Design review of a nanobody series against E. coli UbiT

The starting design was a 122-residue nanobody (VHH) that could not be placed with confidence on its target, the SCP2 domain of the ubiquinone biosynthesis accessory factor UbiT from Escherichia coli O6:H1. All structures and binding outcomes here were computed, and none came from an assay.

Target sequence: LDDGELEFLEGRWLSIHVRDIDLQWFTSVVNGKLVVSQNAQADVSFSADASDLLMIAARKQDPDTLFFQRRLVIEGDTELGLYVKNLMD

Starting design: EVQVVESGGGLVQPGGSLRLSCAASGFSSDAYHADTGWYRQAPGNQHERVAIIYGDGSTKYPDSVKGRFTISRDNAKNTGYLQMNSLKSEDTAVYYCATLIIITKTGYDFYWGQGTQVTVSS

Structure prediction before any mutation:
Amino acid sequence: LDDGELEFLEGRWLSIHVRDIDLQWFTSVVNGKLVVSQNAQADVSFSADASDLLMIAARKQDPDTLFFQRRLVIEGDTELGLYVKNLMD
Amino acid sequence: EVQVVESGGGLVQPGGSLRLSCAASGFSSDAYHADTGWYRQAPGNQHERVAIIYGDGSTKYPDSVKGRFTISRDNAKNTGYLQMNSLKSEDTAVYYCATLIIITKTGYDFYWGQGTQVTVSS
């Protein structure tokens, strides 16, 4: 990833929650460096079951369909959440 | 209250064309239109996305319809369109338009109607 693609997270926190295995982590960018934490105050949160996240990663399912079906839950900052969702598509 | 109404479906022979319309209304002022997509569902199947147009105007299509279907949107009229050409019997389905609208900072949601039936049969 180049530096321009990371700026959207500078000073902001994204949470990923894998619901069915209860795995959660937080990601941000501080001074241009990607950071990961097990605890933070999220600006936006994504929640889904592991199988749904794997389907997105494998390009076998789009995030809009999963959001439509309430299988992907996105909460928090609306514009940040939309940006991240469209990166996943 | 937000409403989405699909129209333009019907019965058509293989090789024919249809243009579907998606009229959206009932937004509060300054609502942002993010993504607009067309989905279809045949009996016994899951929904399949057949076209999407993103807020920046870029589009994507699955291989099954690429080259035959074209999505467009008229933001001034809050209306989306799906031009379907070279229709095949496997395109028979109920077609749904879904518009993702940002609703303040608290979230966003899809809004869709009851769909419009497209039947491709000789």

Numbering is sequential along each chain and follows no antibody scheme. Every edit was made in the binder, and each candidate was built on and compared with the reference, the best design up to that point.

The first candidate changed Y to M at position 108 and F to I at position 110, both in CDR3. Predicted affinity improved greatly. Where the aromatic pair had given no reliable pose, M108 now lay against target F67, I74, T78 and L82, while I110 rested on target F67, F68 and R70 and made a backbone hydrogen bond to R70. Slimmer side chains may have fitted this largely hydrophobic surface better, though neither edit was tested alone. Both were carried forward.

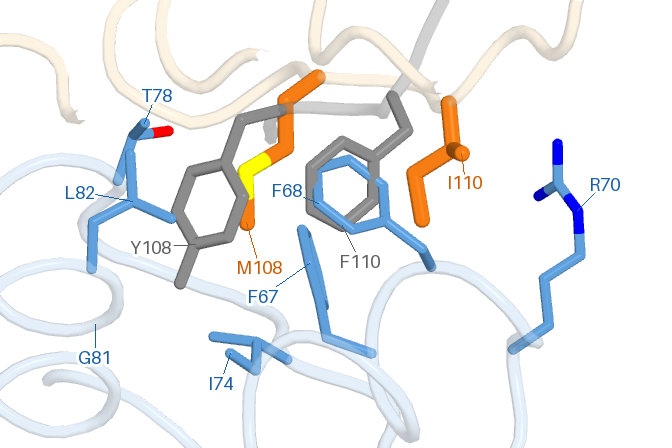
Y to M at 108 and F to I at 110 near target F67, F68, R70, I74, T78 and L82, with old side chains gray, new ones orange and target residues blue. Dashes in these pictures mark polar contacts in a single prediction; the discussion ignores those that don't recur across predictions.

The variant with K to H at position 60 in CDR2 and K to Y at position 105 in CDR3 was predicted to bind worse and was dropped. K60 had formed a salt bridge with target D89, and K105 had made backbone hydrogen bonds with target T78. Neither replacement held a steady contact, and histidine, being mostly uncharged, is a poor substitute in a salt bridge. Binder T106 and M108 also left target G76 and I74, respectively, and gains elsewhere did not compensate.

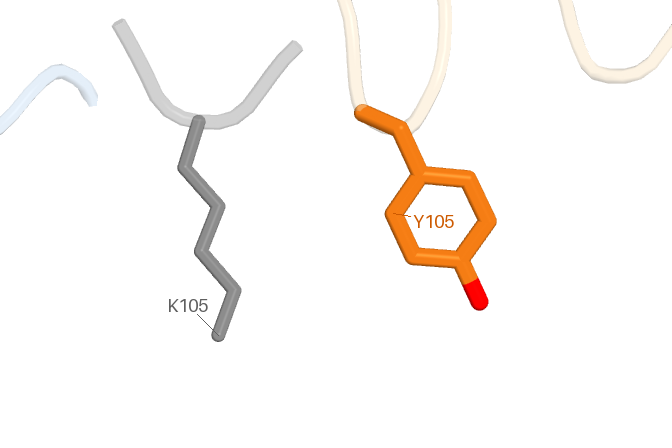
K to Y at 105, with the old binder laid onto the new pose and no target residue close enough to draw.

When D to M at position 35 in CDR1 and Y to R at position 54 in CDR2 were introduced, modelled binding improved. Position 35 traded a salt bridge with target K85 for packing against target D64, F67, F68 and K85. Y54 had hydrogen-bonded to target D64 and D89, and R54 made these salt bridges, despite the like charge of K85 nearby. Binder K60 gained bridges to target D62 and D64, while binder R49 lost its bridge to D64. The pair plausibly matched a nonpolar side chain to the phenylalanines and a positive one to the acids, and both edits entered the reference.

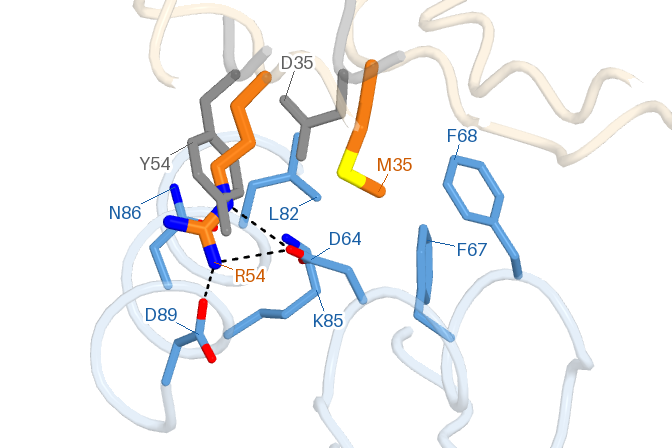
Y to R at 54 and D to M at 35, with target D64, F67, F68, K85, N86 and D89.

For predicted binding, T to I at position 36 in CDR1 with T to S at position 104 in CDR3 was about neutral. Before and after, position 36 only grazed target F68 and position 104 only grazed target T78, so there was probably little to gain or lose. The reference stood.

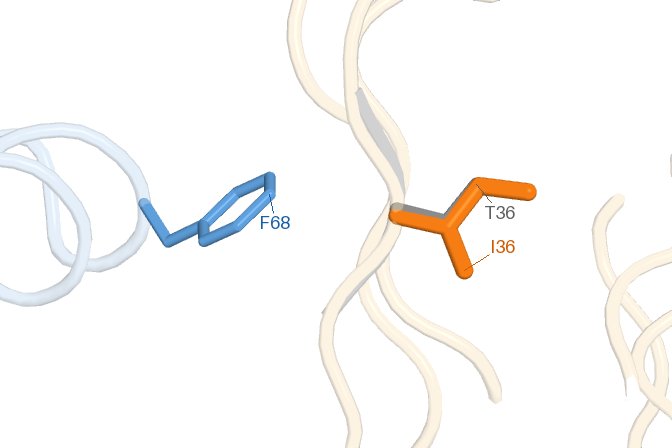
T to I at 36, beside target F68.

The next candidate carried A to N at position 34 in CDR1. Computed affinity improved, and the edit was kept. Both residues merely brushed target L82, so direct contact did not explain the gain. Elsewhere, binder R54 gained a hydrogen bond to target N86 and binder K60 settled against target D89, which suggested an indirect effect on how the loops sat.

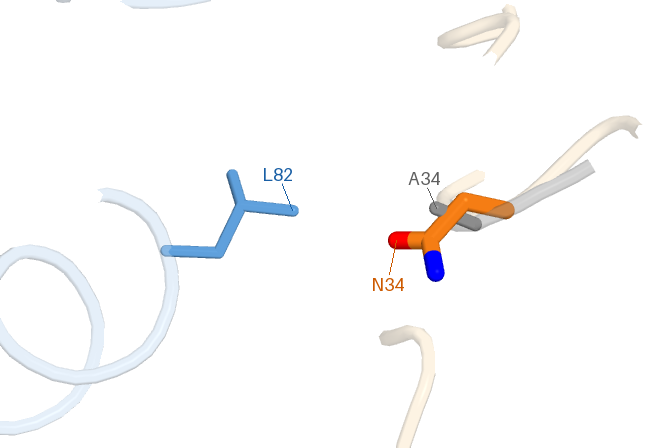
A to N at 34, beside target L82.

The variant with N to Y at position 34 and I to P at position 110 was predicted to bind far worse and was discarded. P110 kept the isoleucine's contacts with target F67, F68 and R70, while Y34 pressed against target L82, which asparagine had only skimmed. Binder M35 came away from target F67 and K85, and binder R54 lost its hydrogen bond to target N86. The bulky tyrosine may have displaced its neighbours, but this pair alone could not show which edit was responsible.

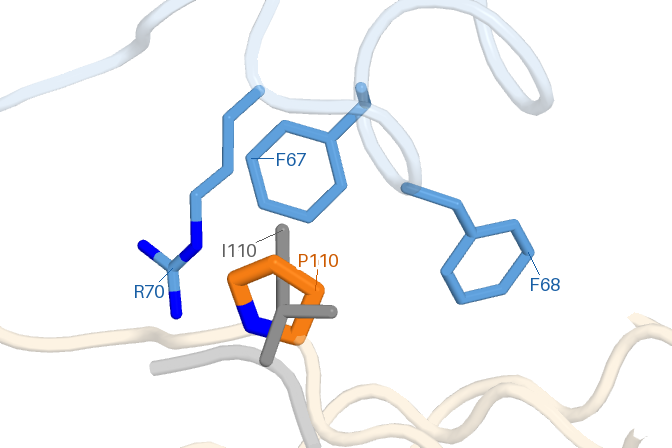
I to P at 110, with target F67, F68 and R70.

Introducing I to N at position 52 in CDR2 and M to Q at position 108 weakened modelled binding, and neither was kept. I52 had packed against target D64, whereas N52 made only glancing contacts. Q108 hydrogen-bonded to the backbone of target I74 and stayed against T78, but gave up the methionine's packing on target F67, I74 and L82. Binder K60 also lost its bridge to target D64. The polar amides apparently could not make up for the lost packing.

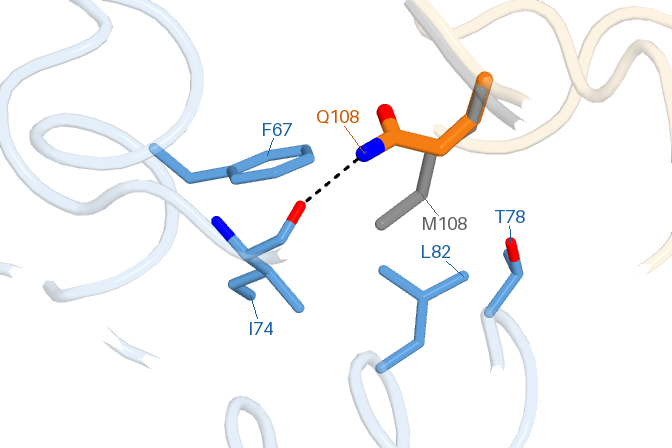
M to Q at 108, with target F67, I74, T78 and L82.

K to D at position 60 with I to M at position 110 was detrimental to predicted binding. K60 had bridged to target D62, D64 and D89, and aspartate lost those partners while putting a negative charge near D89. Binder R54 also loosened from target N86 and D89. Since M110 preserved the isoleucine's contacts, the charge reversal was the likelier cause. The reference was unchanged.

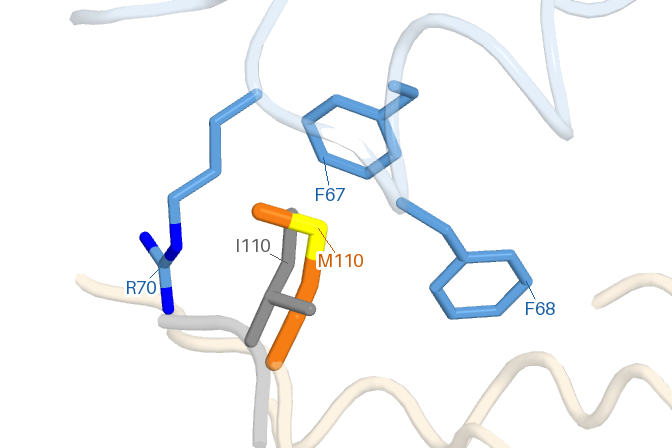
I to M at 110, with target F67, F68 and R70.

Another candidate combined T to S at position 104 with I to P at position 110. Predicted affinity was maintained, and the pair was not adopted. S104, like threonine, scarcely reached target T78. P110 lost target F67 but kept its packing on F68 and R70 and the backbone hydrogen bond to R70. Proline could thus be tolerated here, which pointed to tyrosine at binder position 34 as the main source of the earlier large loss.

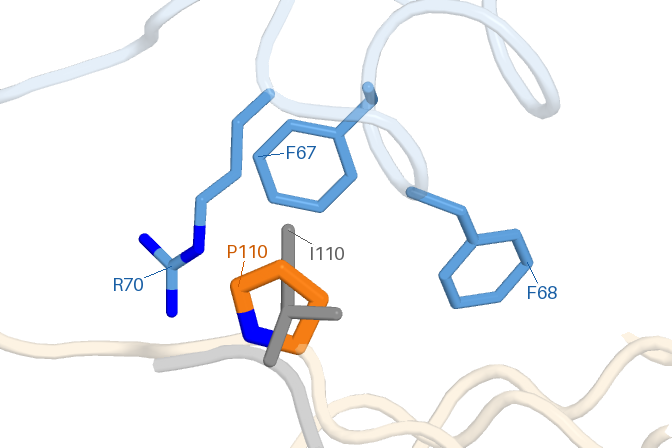
I to P at 110, alongside target F67, F68 and R70.

The variant with G to A at position 37 in CDR1 and I to L at position 110 was computed to bind far worse and was dropped. L110 kept the same partners as isoleucine, and A37 pressed on target F68, which glycine had hardly touched. Binder M35 lost target D64 and K85 and binder R54 lost its hydrogen bond to target N86, although binder R49 regained its bridge to D64. Even a methyl group may have crowded F68, but a cost from leucine could not be excluded.

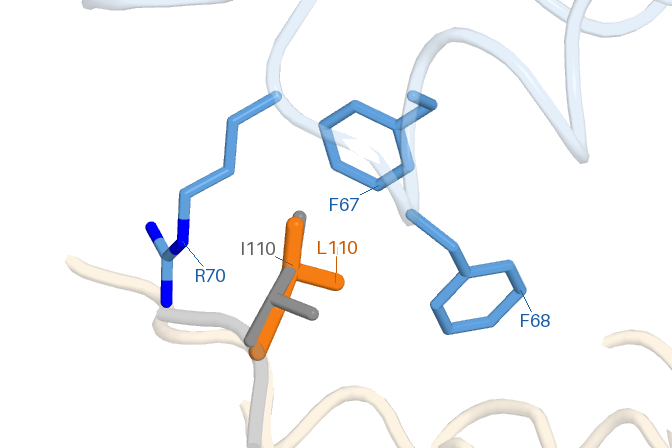
I to L at 110, with target F67, F68 and R70.

When T to I at position 36 and I to F at position 103 in CDR3 were introduced, predicted binding weakened, so the reference stayed. Position 36 still only grazed target F68, and neither residue at 103 held a steady contact. Losses appeared elsewhere, including the bridge from binder K60 to target D62. The edit at 36 had been part of a neutral pair, so suspicion fell on the phenylalanine, though its own contacts offered no explanation.

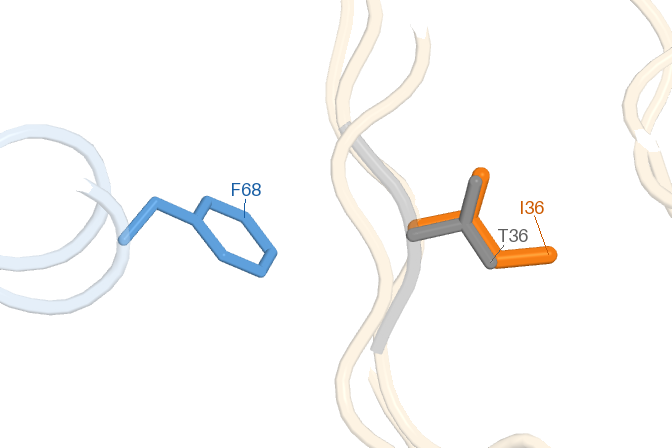
T to I at 36, next to target F68.

For modelled binding, H to I at position 33 in CDR1 with T to S at position 104 was beneficial, and both were carried forward. Position 33 had no lasting target contact in either form, and position 104 remained at the fringe of target T78. Binder M35 lost target K85 and binder R54 lost its hydrogen bond to target N86, so the contacts did not account for the gain. The serine had appeared in two neutral pairs, which hinted at I33 without isolating it.

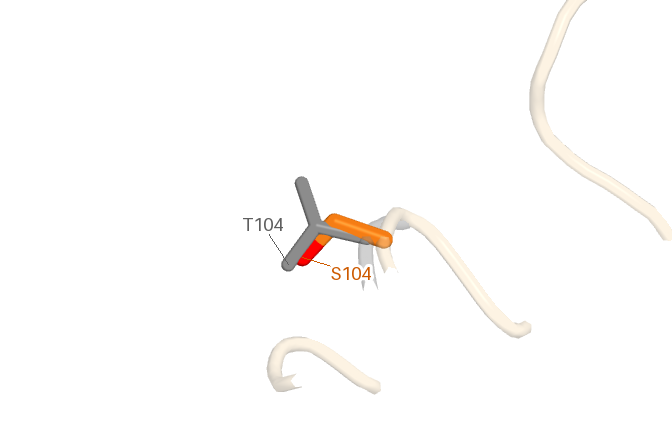
T to S at 104, with no target residue close enough to draw.

The following candidate changed M to W at position 108 and D to Q at position 109, both in CDR3. Expected affinity worsened, and neither edit was retained. W108 kept target F67, I74 and T78 but exchanged L82 for E75, while Q109 gave up the aspartate's salt bridge with target R70. New contacts to target T78 from binder I102, S104 and T106 did not compensate. The larger ring, the missing charge or both could have been responsible.

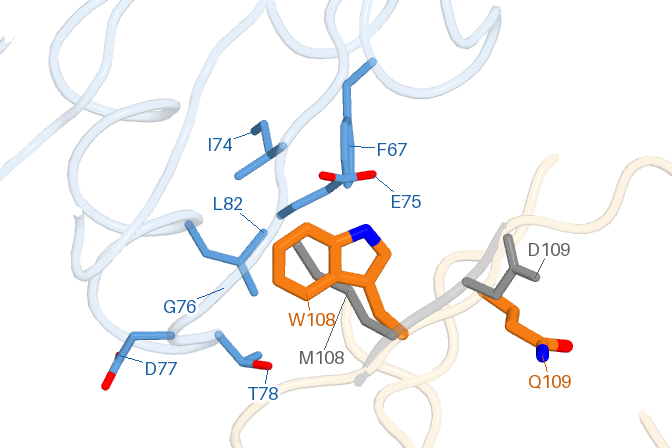
M to W at 108 and D to Q at 109, with target F67, I74, E75, T78 and L82.

The variant with K to P at position 105 and I to P at position 110 was predicted to bind worse and was set aside. P105 preserved the lysine's backbone hydrogen bonds with target T78. P110 held target F68 and R70, but both it and binder M35 lost target F67. Thinner coverage of that ring, or a CDR3 stiffened by two prolines, may have caused the decline.

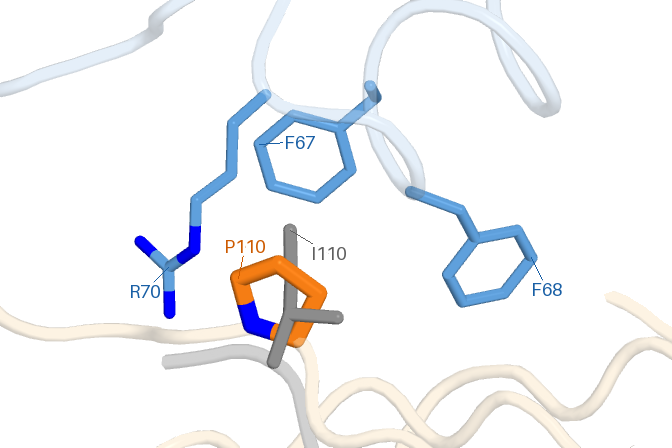
I to P at 110, shown with target F67, F68 and R70.

When G to L at position 37 and A to M at position 98 in CDR3 were introduced, computed binding weakened greatly, and the pair was rejected. In the reference, G37 had lightly touched target F68 and A98 had packed against it. The variant had no dependable pose from which to read contacts, but the larger side chains plausibly filled the space that F68 needed.

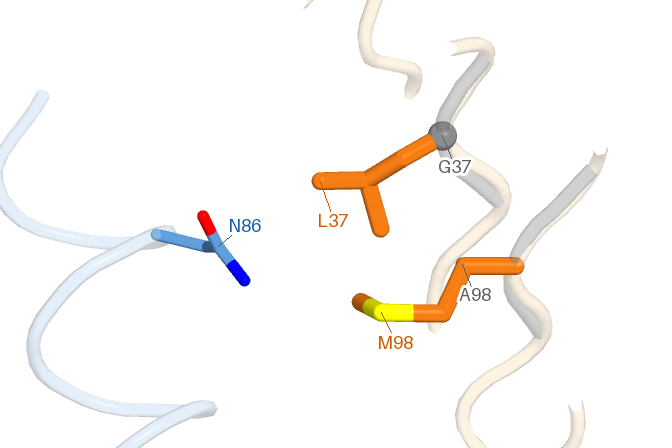
G to L at 37 and A to M at 98, with the old binder laid onto the new pose and target N86 drawn.

The highest-ranked design therefore differed from the start by I33, N34, M35, R54, S104, M108 and I110. It was predicted to bind far better than the start, and its interface was modelled with confidence.

Final design: EVQVVESGGGLVQPGGSLRLSCAASGFSSDAYINMTGWYRQAPGNQHERVAIIRGDGSTKYPDSVKGRFTISRDNAKNTGYLQMNSLKSEDTAVYYCATLIIISKTGMDIYWGQGTQVTVSS

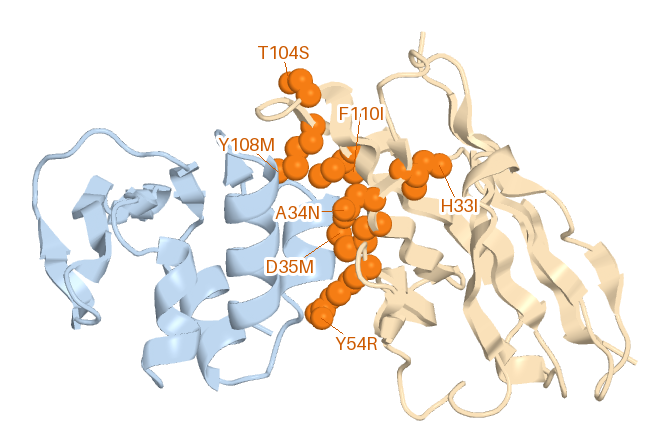
The whole final complex, with the target pale blue, the binder pale orange and side chains that differ from the start as orange spheres.

The predictions favored nonpolar coverage of target F67, F68, I74 and L82. Binder M35, M108 and I110 supplied it, supported by A98, L100 and the framework residues Y39 and W112. Position 110 kept most of its contacts with several nonpolar side chains, though no such candidate beat the reference, while pairs placing glutamine or tryptophan at 108 lost ground. Beside this patch, the models favored complementary charges, with binder R49, R54 and K60 facing the target's acidic D62, D64 and D89, and binder D109 facing target R70. Backbone hydrogen bonds tied binder positions 105 and 110 to target T78 and R70.

At the edge of the site, the predictions preferred asparagine at binder position 34 and, less certainly, isoleucine at 33, for reasons that direct contacts did not reveal. What to avoid was inferred from paired edits: loss of the binder's charges at 60 or 109, polar residues at 52 and 108, tyrosine or proline at 105, phenylalanine at 103 and, above all, a bulky ring at 34 or anything larger than G37 and A98 next to target F68.